Client: The target is a VRR-NUC domain-containing protein from Aquaspirillaceae: MSTVIREGKLALHFAEGWQAVKWDEQAWYRDGNALGSRIKGMDVVALGPDGQHWWIELKDCLGYETENLPRLTAADPVQVQTANTWLKDNQLDQLVCAKRKKLFIGDELLEKLVGTVAGLAAAARQASQDARAQEVAAFATAPTPGCPWSIALLLGGESREFKRMAGRLKSKLDQRLHAFGVFCYVVNETVAAPQQPWTVERMAS

The starting nanobody, numbered sequentially along its chain, is: QVQLQESGGGLVQPGGSLRLSCAASGTDVSVYQMGWYRQAPGKERELVASILPRGSTYYAESVEGRFTISRDNVKNTLYLQMNSLKPEDTAMYYCRDFLHQSWGQGTQVTVSS

Here is the predicted structure of the unmutated complex.
């Protein structure tokens, strides 16, 4: 059996025997537990029969390159900097700071990773009493010793500059995720991680 | 508290069969990935077989086709059916819940003529 996960125009094809779900669509996360309204989560969690895990955050950037550019840079946009300068000049900076509406993608990934760990730990705790928790509890083993744990940032869209940009993002992800002992990768439809157990297909319009 | 009690080991001739059992308490064999490991004298423990909650299985290359992992969710018990046993299969066999990562006492399998 092979699993296919679809998100927009991208399809993820997992190797045979893998279990994968769209975490943010699971009843445990979405329905009645207030997790989805309070805690961010990864797009996809996957578990192989040999015990390795892949968690995947997917951003399809094709056709939205200008809108996504500020999110690919850790530094705040000039507009945010200007707002904070005004707050300092008016002696309000002890009470208020301006922040970009959409986080740098590396910071967002960290928030989603942490929230997914917490949501899965909660599921593991409740699995004997809640069928929704039981459906996802196996994915809670990702942070345990002896379970290889890979994090992929999948940036849909081909670019001549992809490899250089991916290298810079990977460095920023490694810095943010260091404490979790994970393997981080930045990938797209044509550039895959070494020994990646899933592939990406862009479906026709 | 998780407790895993392995049984069913013993002495068997080459080509013979054994069925190992792992009675679990404090965990649920249907909810988490479960597995069998083995450790031969002087070697590290190795994963022999595992089963995911939805039934997908993994086998080490050295045992594929000869060993079958299974479970009984009602009895909360994990099994390893070992057929066509070889002297190389001689080891202490351990059941494992991948979440809790503790080890039991194991059960000895010895394949000798």
């Amino acid at each position: 059996m092979s699993t296919v996960i679809r998100e927009g125009k991208l399809a993820l094809h997992f190797a045979e025997g893998w279990q994968a779900v769209k975490w943010d669509e699971q009843a445990w996360y979405r329905d009645g537990n207030a997790l989805g309204s309070r805690i961010k989560g990864m797009d996809v969690v996957a578990l192989g029969p040999d015990g390795q895990h892949w968690w995947i955050e997917l951003k399809d950037c094709l056709g939205y390159e200008t809108e996504n550019l500020p999110r690919l840079t850790a530094a705040d946009p000039v507009q945010v900097q200007t707002a904070n300068t005004w707050l300092k000049d008016n002696q309000l900076d002890q009470l208020v700071c301006a922040k970009r509406k959409k986080l740098f993608i590396g910071d967002e990934l960290l928030e989603k990773l942490v929230g997914t760990v917490a949501g899965l730990a909660a599921a593991a705790r409740q699995a004997s009493q809640d069928a929704r928790a039981q459906e996802v509890a196996a994915f809670a083993t990702a942070p345990t010793p002896g379970c290889p744990w890979s994090i992929a940032l999948l940036l849909g869209g081909e670019s001549r500059e992809f490899k250089r940009m991916a290298g810079r993002l990977k460095s920023k992800l490694d810095q943010r995720l260091h404490a979790f002992g994970v393997f981080c990768y930045v990938v797209n439809e044509t550039v895959a991680a070494p020994q990646q157990p899933w592939t990406v297909e862009r479906m026709a319009s | 508290q998780v407790q895993l009690q392995e049984s069913g080991g013993g002495l068997v001739q080459p080509g013979g069969s054994l069925r190992l059992s792992c009675a679990a308490s404090g965990t649920d064999v249907s909810v988490y990935q479960m597995g069998w490991y083995r450790q031969a004298p002087g070697k590290e423990r190795e994963l022999v077989a595992s089963i995911l909650p939805r039934g997908s299985t993994y086998y080490a290359e050295s045992v594929e086709g000869r060993f079958t992992i299974s479970r009984d969710n009602v009895k909360n018990t994990l099994y390893l059916q070992m057929n066509s046993l070889k002297p190389e299969d001689t080891a202490m066999y351990y059941c494992r819940d991948f979440l809790h990562q503790s080890w039991g006492q194991g059960t000895q399998v010895t394949v000798s003529s």

Consultant: Every structure and binding effect here is a computed prediction, not a measurement.

Client: Which direction does predicted binding move with tyrosine 58 to serine in the binder's CDR2?

Consultant: Sharply downward. Tyr58 rests against the target's Pro49 and Asp50, and with serine no reliable complex emerges. Serine is probably too short to cover that loop.

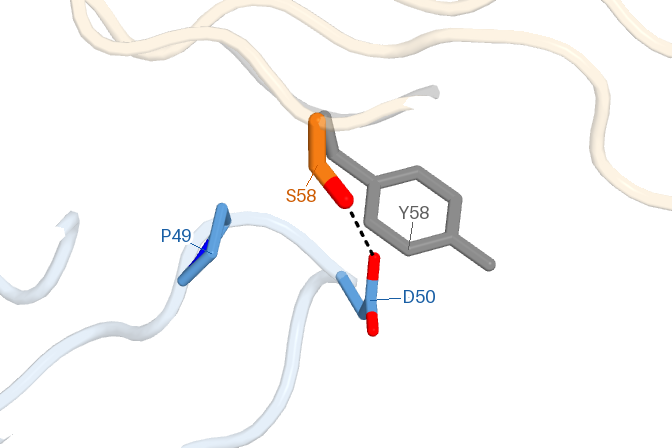
Tyrosine 58 to serine near the target's Pro49 and Asp50, with the old side chain gray, the new orange and target residues blue. Each close-up shows one of several predicted models, with close polar atoms joined by dashes; the text follows the consensus of the predictions, so the two can differ.

Client: How would you categorise arginine 54 to serine with leucine 99 to glycine in CDR3?

Consultant: Strongly affinity-reducing, by prediction. Arg54 packs against the target's Gln19 and hydrogen-bonds to it through its own backbone, while Leu99 meets the target's Ala140 and Thr141. Shrinking both leaves no dependable pose, and either could be responsible.

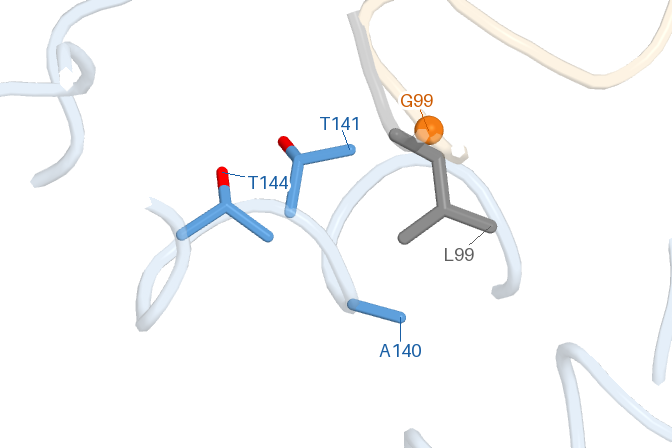
Leucine 99 to glycine, overlaid on the parent pose by the target's Ala140 and Thr141.

Client: How would binding shift with tyrosine 32 to phenylalanine in CDR1 and leucine 52 to valine in CDR2?

Consultant: It would likely weaken greatly. Tyr32 hydrogen-bonds to the target's Ala124 backbone and touches Ala137, while Leu52 sits against the target's Gln19, Leu47, Gly48 and Pro49. Placement becomes uncertain, perhaps from the missing hydroxyl, the shorter reach or both.

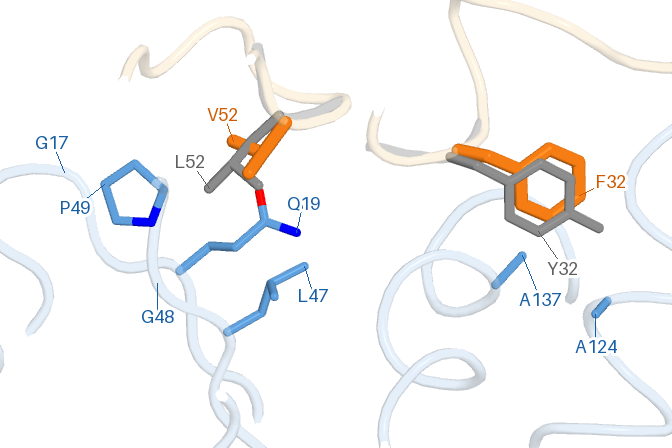
Tyrosine 32 to phenylalanine and leucine 52 to valine, near the target's Ala124, Ala137, Leu47 and Pro49.

Client: Does leucine 52 to phenylalanine make this a weaker binder?

Consultant: No, a stronger one in the prediction, and it becomes the parent sequence. The ring meets the same four target residues, plausibly covering them more fully. The binder's Gln33 gains packing with the target's Leu47 and a hydrogen bond to the Gly48 backbone, and the binder's own framework Leu47 reaches the target's Pro49. Meanwhile, the binder's Val31 and Tyr32 lose their original contacts.

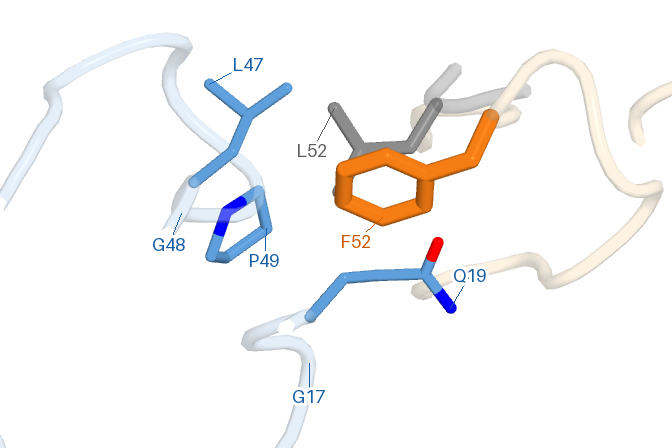
Leucine 52 to phenylalanine beside the target's Gln19, Leu47, Gly48 and Pro49.

Client: On this parent sequence, which way does tyrosine 58 to serine move binding?

Consultant: Steeply downward, as modelled. Tyr58 now lies against the target's Glu16, Gly17 and Pro49, and serine again gives no credible pose. Phe52 apparently cannot compensate for that ring.

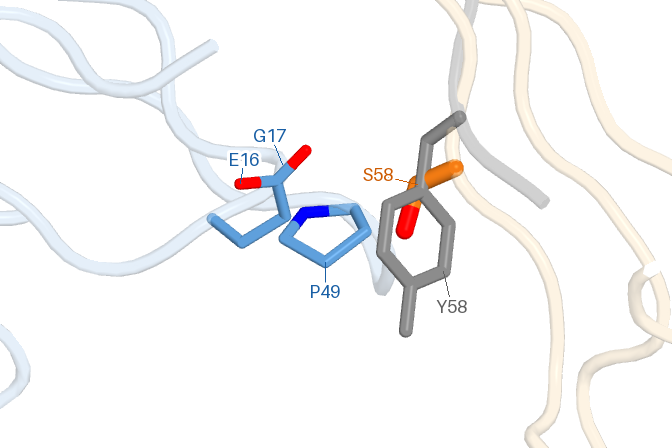
Tyrosine 58 to serine by the target's Glu16, Gly17 and Pro49.

Client: How do you classify arginine 54 to glutamine with serine 56 to alanine, both in CDR2?

Consultant: Affinity-enhancing, by prediction, so both enter the parent sequence. Arg54's salt bridge with the target's Glu135 gives way to a hydrogen bond from Gln54 to that residue's backbone. Ser56 hydrogen-bonds to the target's Gln19, which alanine only grazes. Those two original bonds seem dispensable, but the contacts don't explain the gain or assign the credit.

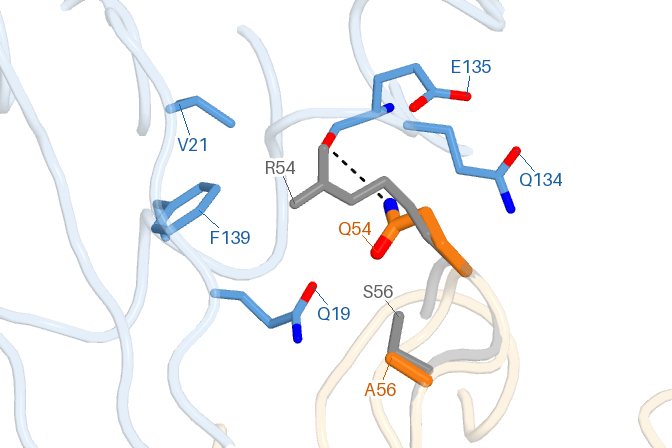
Arginine 54 to glutamine and serine 56 to alanine, near the target's Gln19 and Glu135.

Client: How would binding respond to glutamine 33 to tyrosine in CDR1 with phenylalanine 52 to histidine?

Consultant: It would probably fall a long way. Gln33 touches the target's Leu47 and hydrogen-bonds to the Gly48 and Pro49 backbone, while Phe52 covers the target's Gln19, Leu47 and Pro49. With both neighbours on this patch replaced, the pose is unresolved.

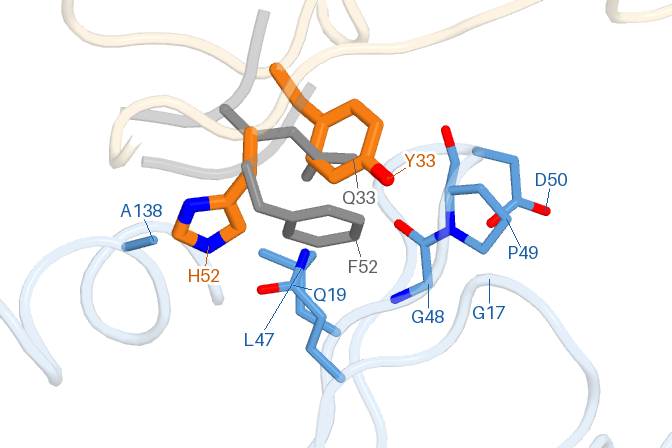
Glutamine 33 to tyrosine and phenylalanine 52 to histidine, around the target's Leu47, Gly48 and Pro49.

Client: Does phenylalanine 52 to histidine alone weaken binding?

Consultant: Yes, greatly, in the prediction. This substitution is enough to lose a reliable pose. Histidine's smaller, polar ring probably suits the target's nonpolar Leu47 and Pro49 poorly. The effect of Tyr33 remains unknown.

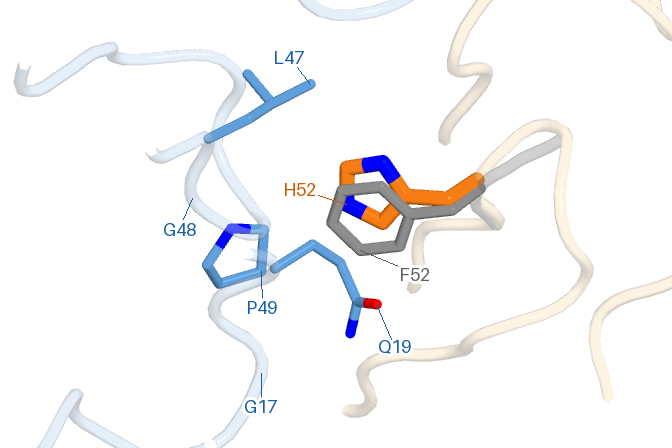
Phenylalanine 52 to histidine, overlaid on the parent pose by the target's Gln19, Leu47 and Pro49.

Client: Where does binding go with tyrosine 32 to leucine and glutamine 33 to valine?

Consultant: Far downward, as computed. Leu32 loses tyrosine's contact with the target's Thr141. Val33 still touches the target's Leu47, but its side chain cannot hydrogen-bond to the backbone. The binder's Val31 also leaves the target's Ala127. New packing of the binder's Ser50 and Leu99 against the target's Pro49 and Thr144, respectively, apparently cannot offset these losses.

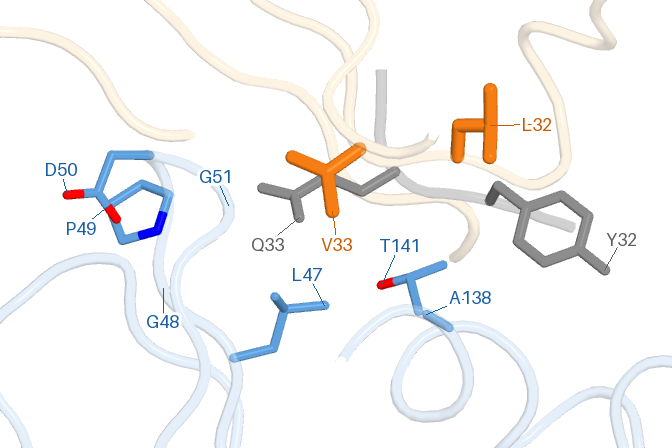
Tyrosine 32 to leucine and glutamine 33 to valine, near the target's Leu47, Pro49 and Thr141.

Client: What category fits tyrosine 58 to glutamate?

Consultant: Strongly affinity-reducing, by prediction, with no trustworthy complex. The ring against the target's Glu16, Gly17 and Pro49 is gone, and the added negative charge may be repelled by the target's Glu16 and Asp50.

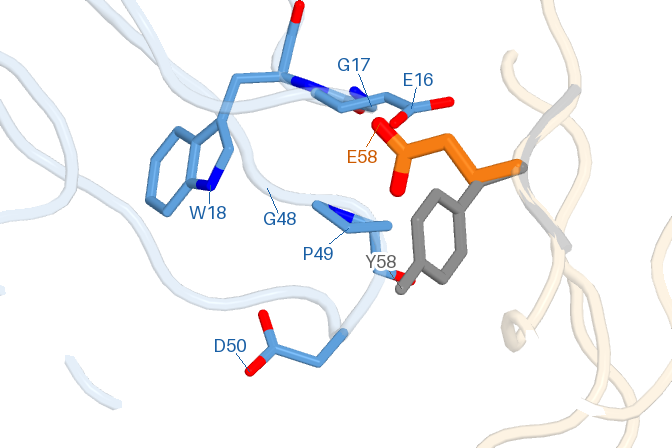
Tyrosine 58 to glutamate, overlaid on the parent pose by the target's Glu16, Pro49 and Asp50.

Client: How would binding shift if the binder took phenylalanine 52 back to leucine?

Consultant: It would likely weaken sharply. Packing against the target's Gln19, Leu47 and Pro49 gives way to an uncertain pose. Leucine does fit in the starting design, so the changes at binder positions 54 and 56 may increase reliance on the larger ring.

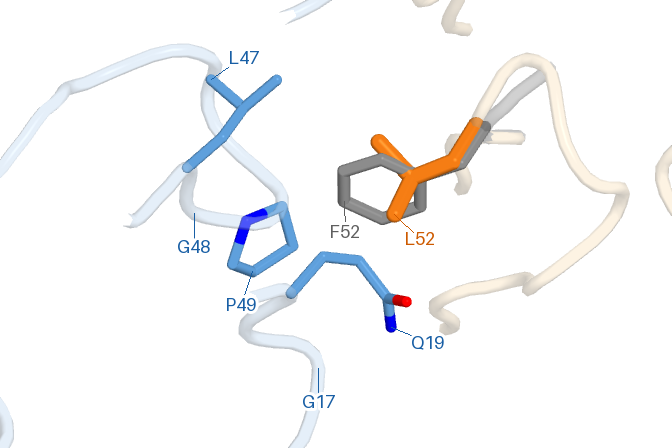
Phenylalanine 52 to leucine, overlaid on the parent pose by the target's Gln19, Leu47 and Pro49.

Client: Does histidine 100 to arginine in CDR3 make a weaker binder?

Consultant: No, it is predicted to bind more strongly, and this candidate becomes the parent sequence. Neither residue touches the target consistently, and the binder's Leu99 loses contact with the target's Thr141. The contacts don't explain the improvement.

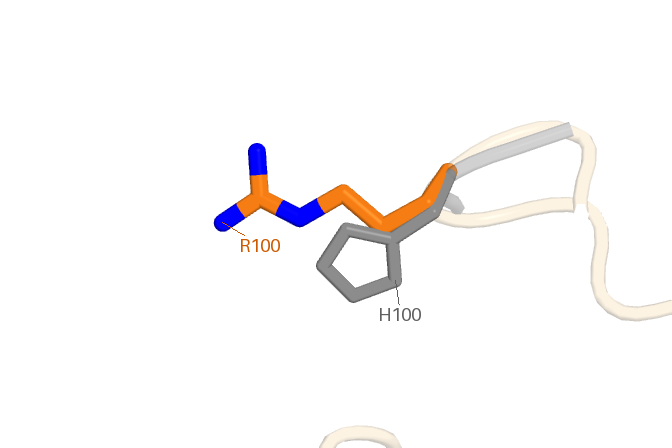
Histidine 100 to arginine, with no target residue close enough to draw.

Client: Which direction does binding take with serine 30 to threonine in CDR1 and glutamine 54 to phenylalanine?

Consultant: Sharply downward, as modelled. Serine and threonine both just brush the target's Gln134. Gln54, which in this parent hydrogen-bonds to the target's Gln19, becomes a ring against the target's Glu135 and Phe139. Losing that bond is a plausible cause, though neither substitution is isolated.

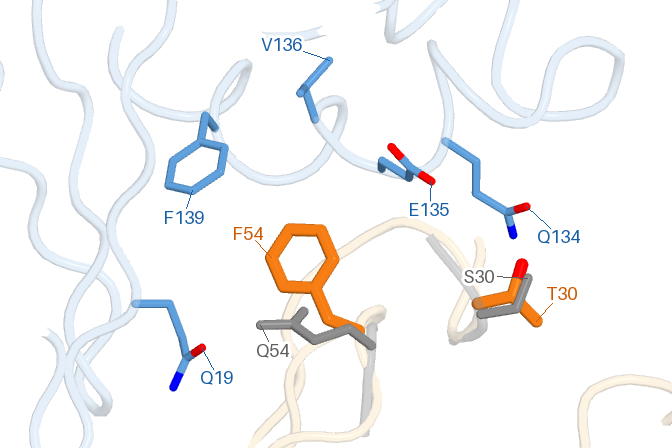
Serine 30 to threonine and glutamine 54 to phenylalanine, near the target's Gln19, Gln134, Glu135 and Phe139.

Client: How would you categorise alanine 56 to valine?

Consultant: Strongly affinity-reducing, by prediction. Alanine hardly reaches the target's Gln19, yet valine leaves no convincing pose. Since serine and alanine both allow one, a branched side chain may crowd the site or distort CDR2.

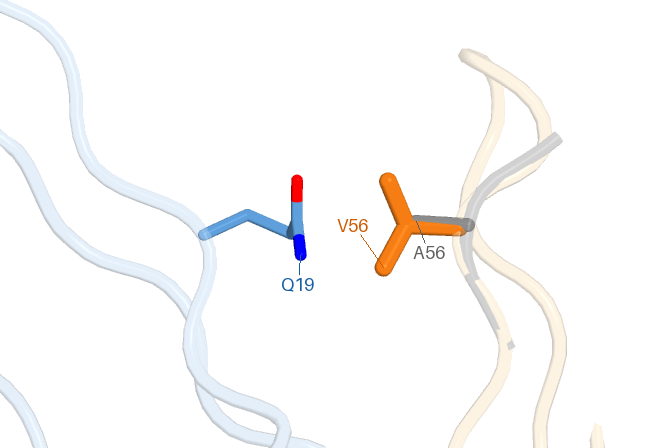
Alanine 56 to valine, overlaid on the parent pose by the target's Gln19.

Client: How would binding shift with tyrosine 32 to phenylalanine alone?

Consultant: It would probably not shift, and the parent sequence keeps tyrosine. Phenylalanine retains the contact with the target's Thr141 and adds Ala124, suggesting that the hydroxyl is dispensable in this background.

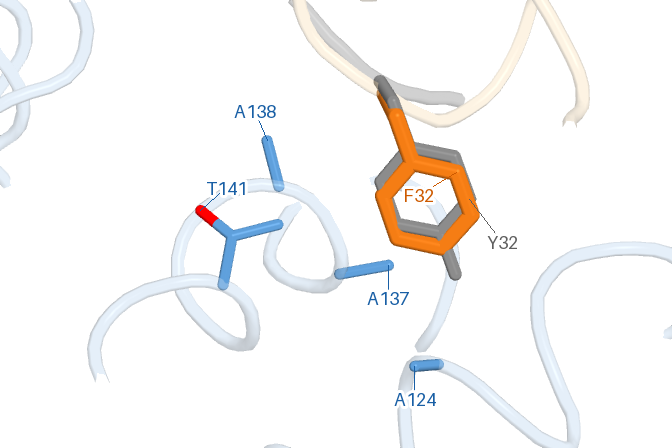
Tyrosine 32 to phenylalanine near the target's Ala124 and Thr141.

Client: Does tyrosine 58 to phenylalanine weaken binding?

Consultant: Yes, the prediction is weaker, though less drastically than with serine or glutamate. The ring still meets the target's Glu16, Gly17 and Pro49. The hydroxyl seems to contribute, but the contacts don't show how.

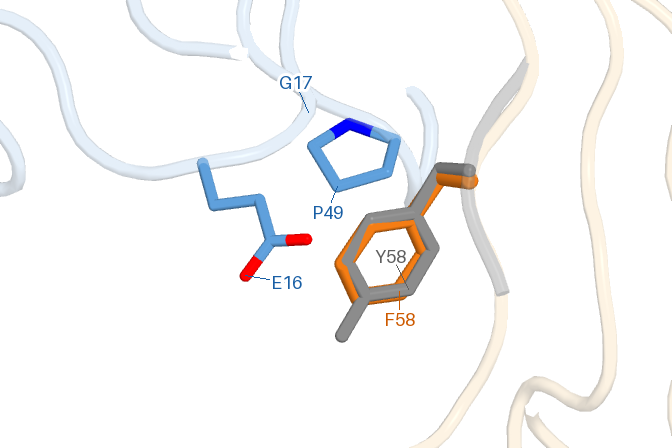
Tyrosine 58 to phenylalanine by the target's Glu16, Gly17 and Pro49.

Client: Which way does binding move with tyrosine 32 to histidine?

Consultant: Far downward, as computed. Tyrosine leans on the target's Thr141, whereas histidine yields no settled pose. Given that phenylalanine is tolerated, this helical surface probably prefers a larger, less polar ring.

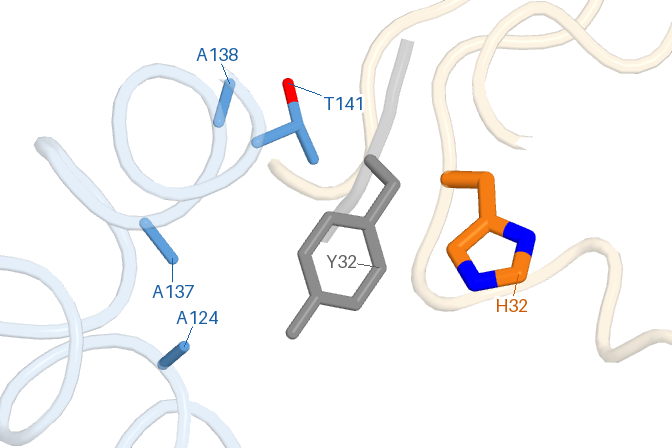
Tyrosine 32 to histidine near the target's Ala124, Ala137, Ala138 and Thr141.

Client: Which design comes out best overall?

Consultant: The one carrying Phe52, Gln54, Ala56 and Arg100. It has a confidently modelled interface and is predicted to bind far better than the start: QVQLQESGGGLVQPGGSLRLSCAASGTDVSVYQMGWYRQAPGKERELVASIFPQGATYYAESVEGRFTISRDNVKNTLYLQMNSLKPEDTAMYYCRDFLRQSWGQGTQVTVSS

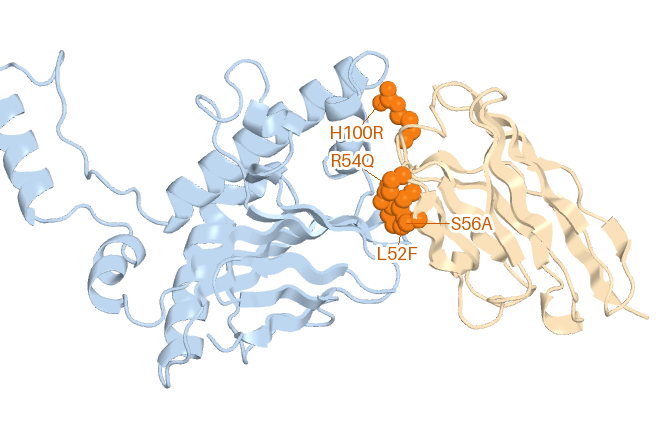
The final complex, with the target pale blue, the binder pale orange and the changed side chains as orange spheres.

Client: What does this target want from a binder?

Consultant: The predictions favor close coverage of the target's Leu47 to Gly51 stretch and the adjoining Glu16, Gly17 and Gln19. On the binder, that means phenylalanine at 52 and tyrosine at 58, with Gln33 and Ser50 hydrogen-bonding to the target's backbone, and Leu47 and Phe98 adding packing.

Against the target's Thr141, they favor tyrosine or phenylalanine at binder position 32. Polar glutamine at 54 and small alanine at 56 are favored as a pair, and arginine at 100 helps for unclear reasons.

They disfavor histidine at 32 or 52, smaller side chains at 52, serine or glutamate at 58, and valine at 56. Even removing Tyr58's hydroxyl carries a predicted cost.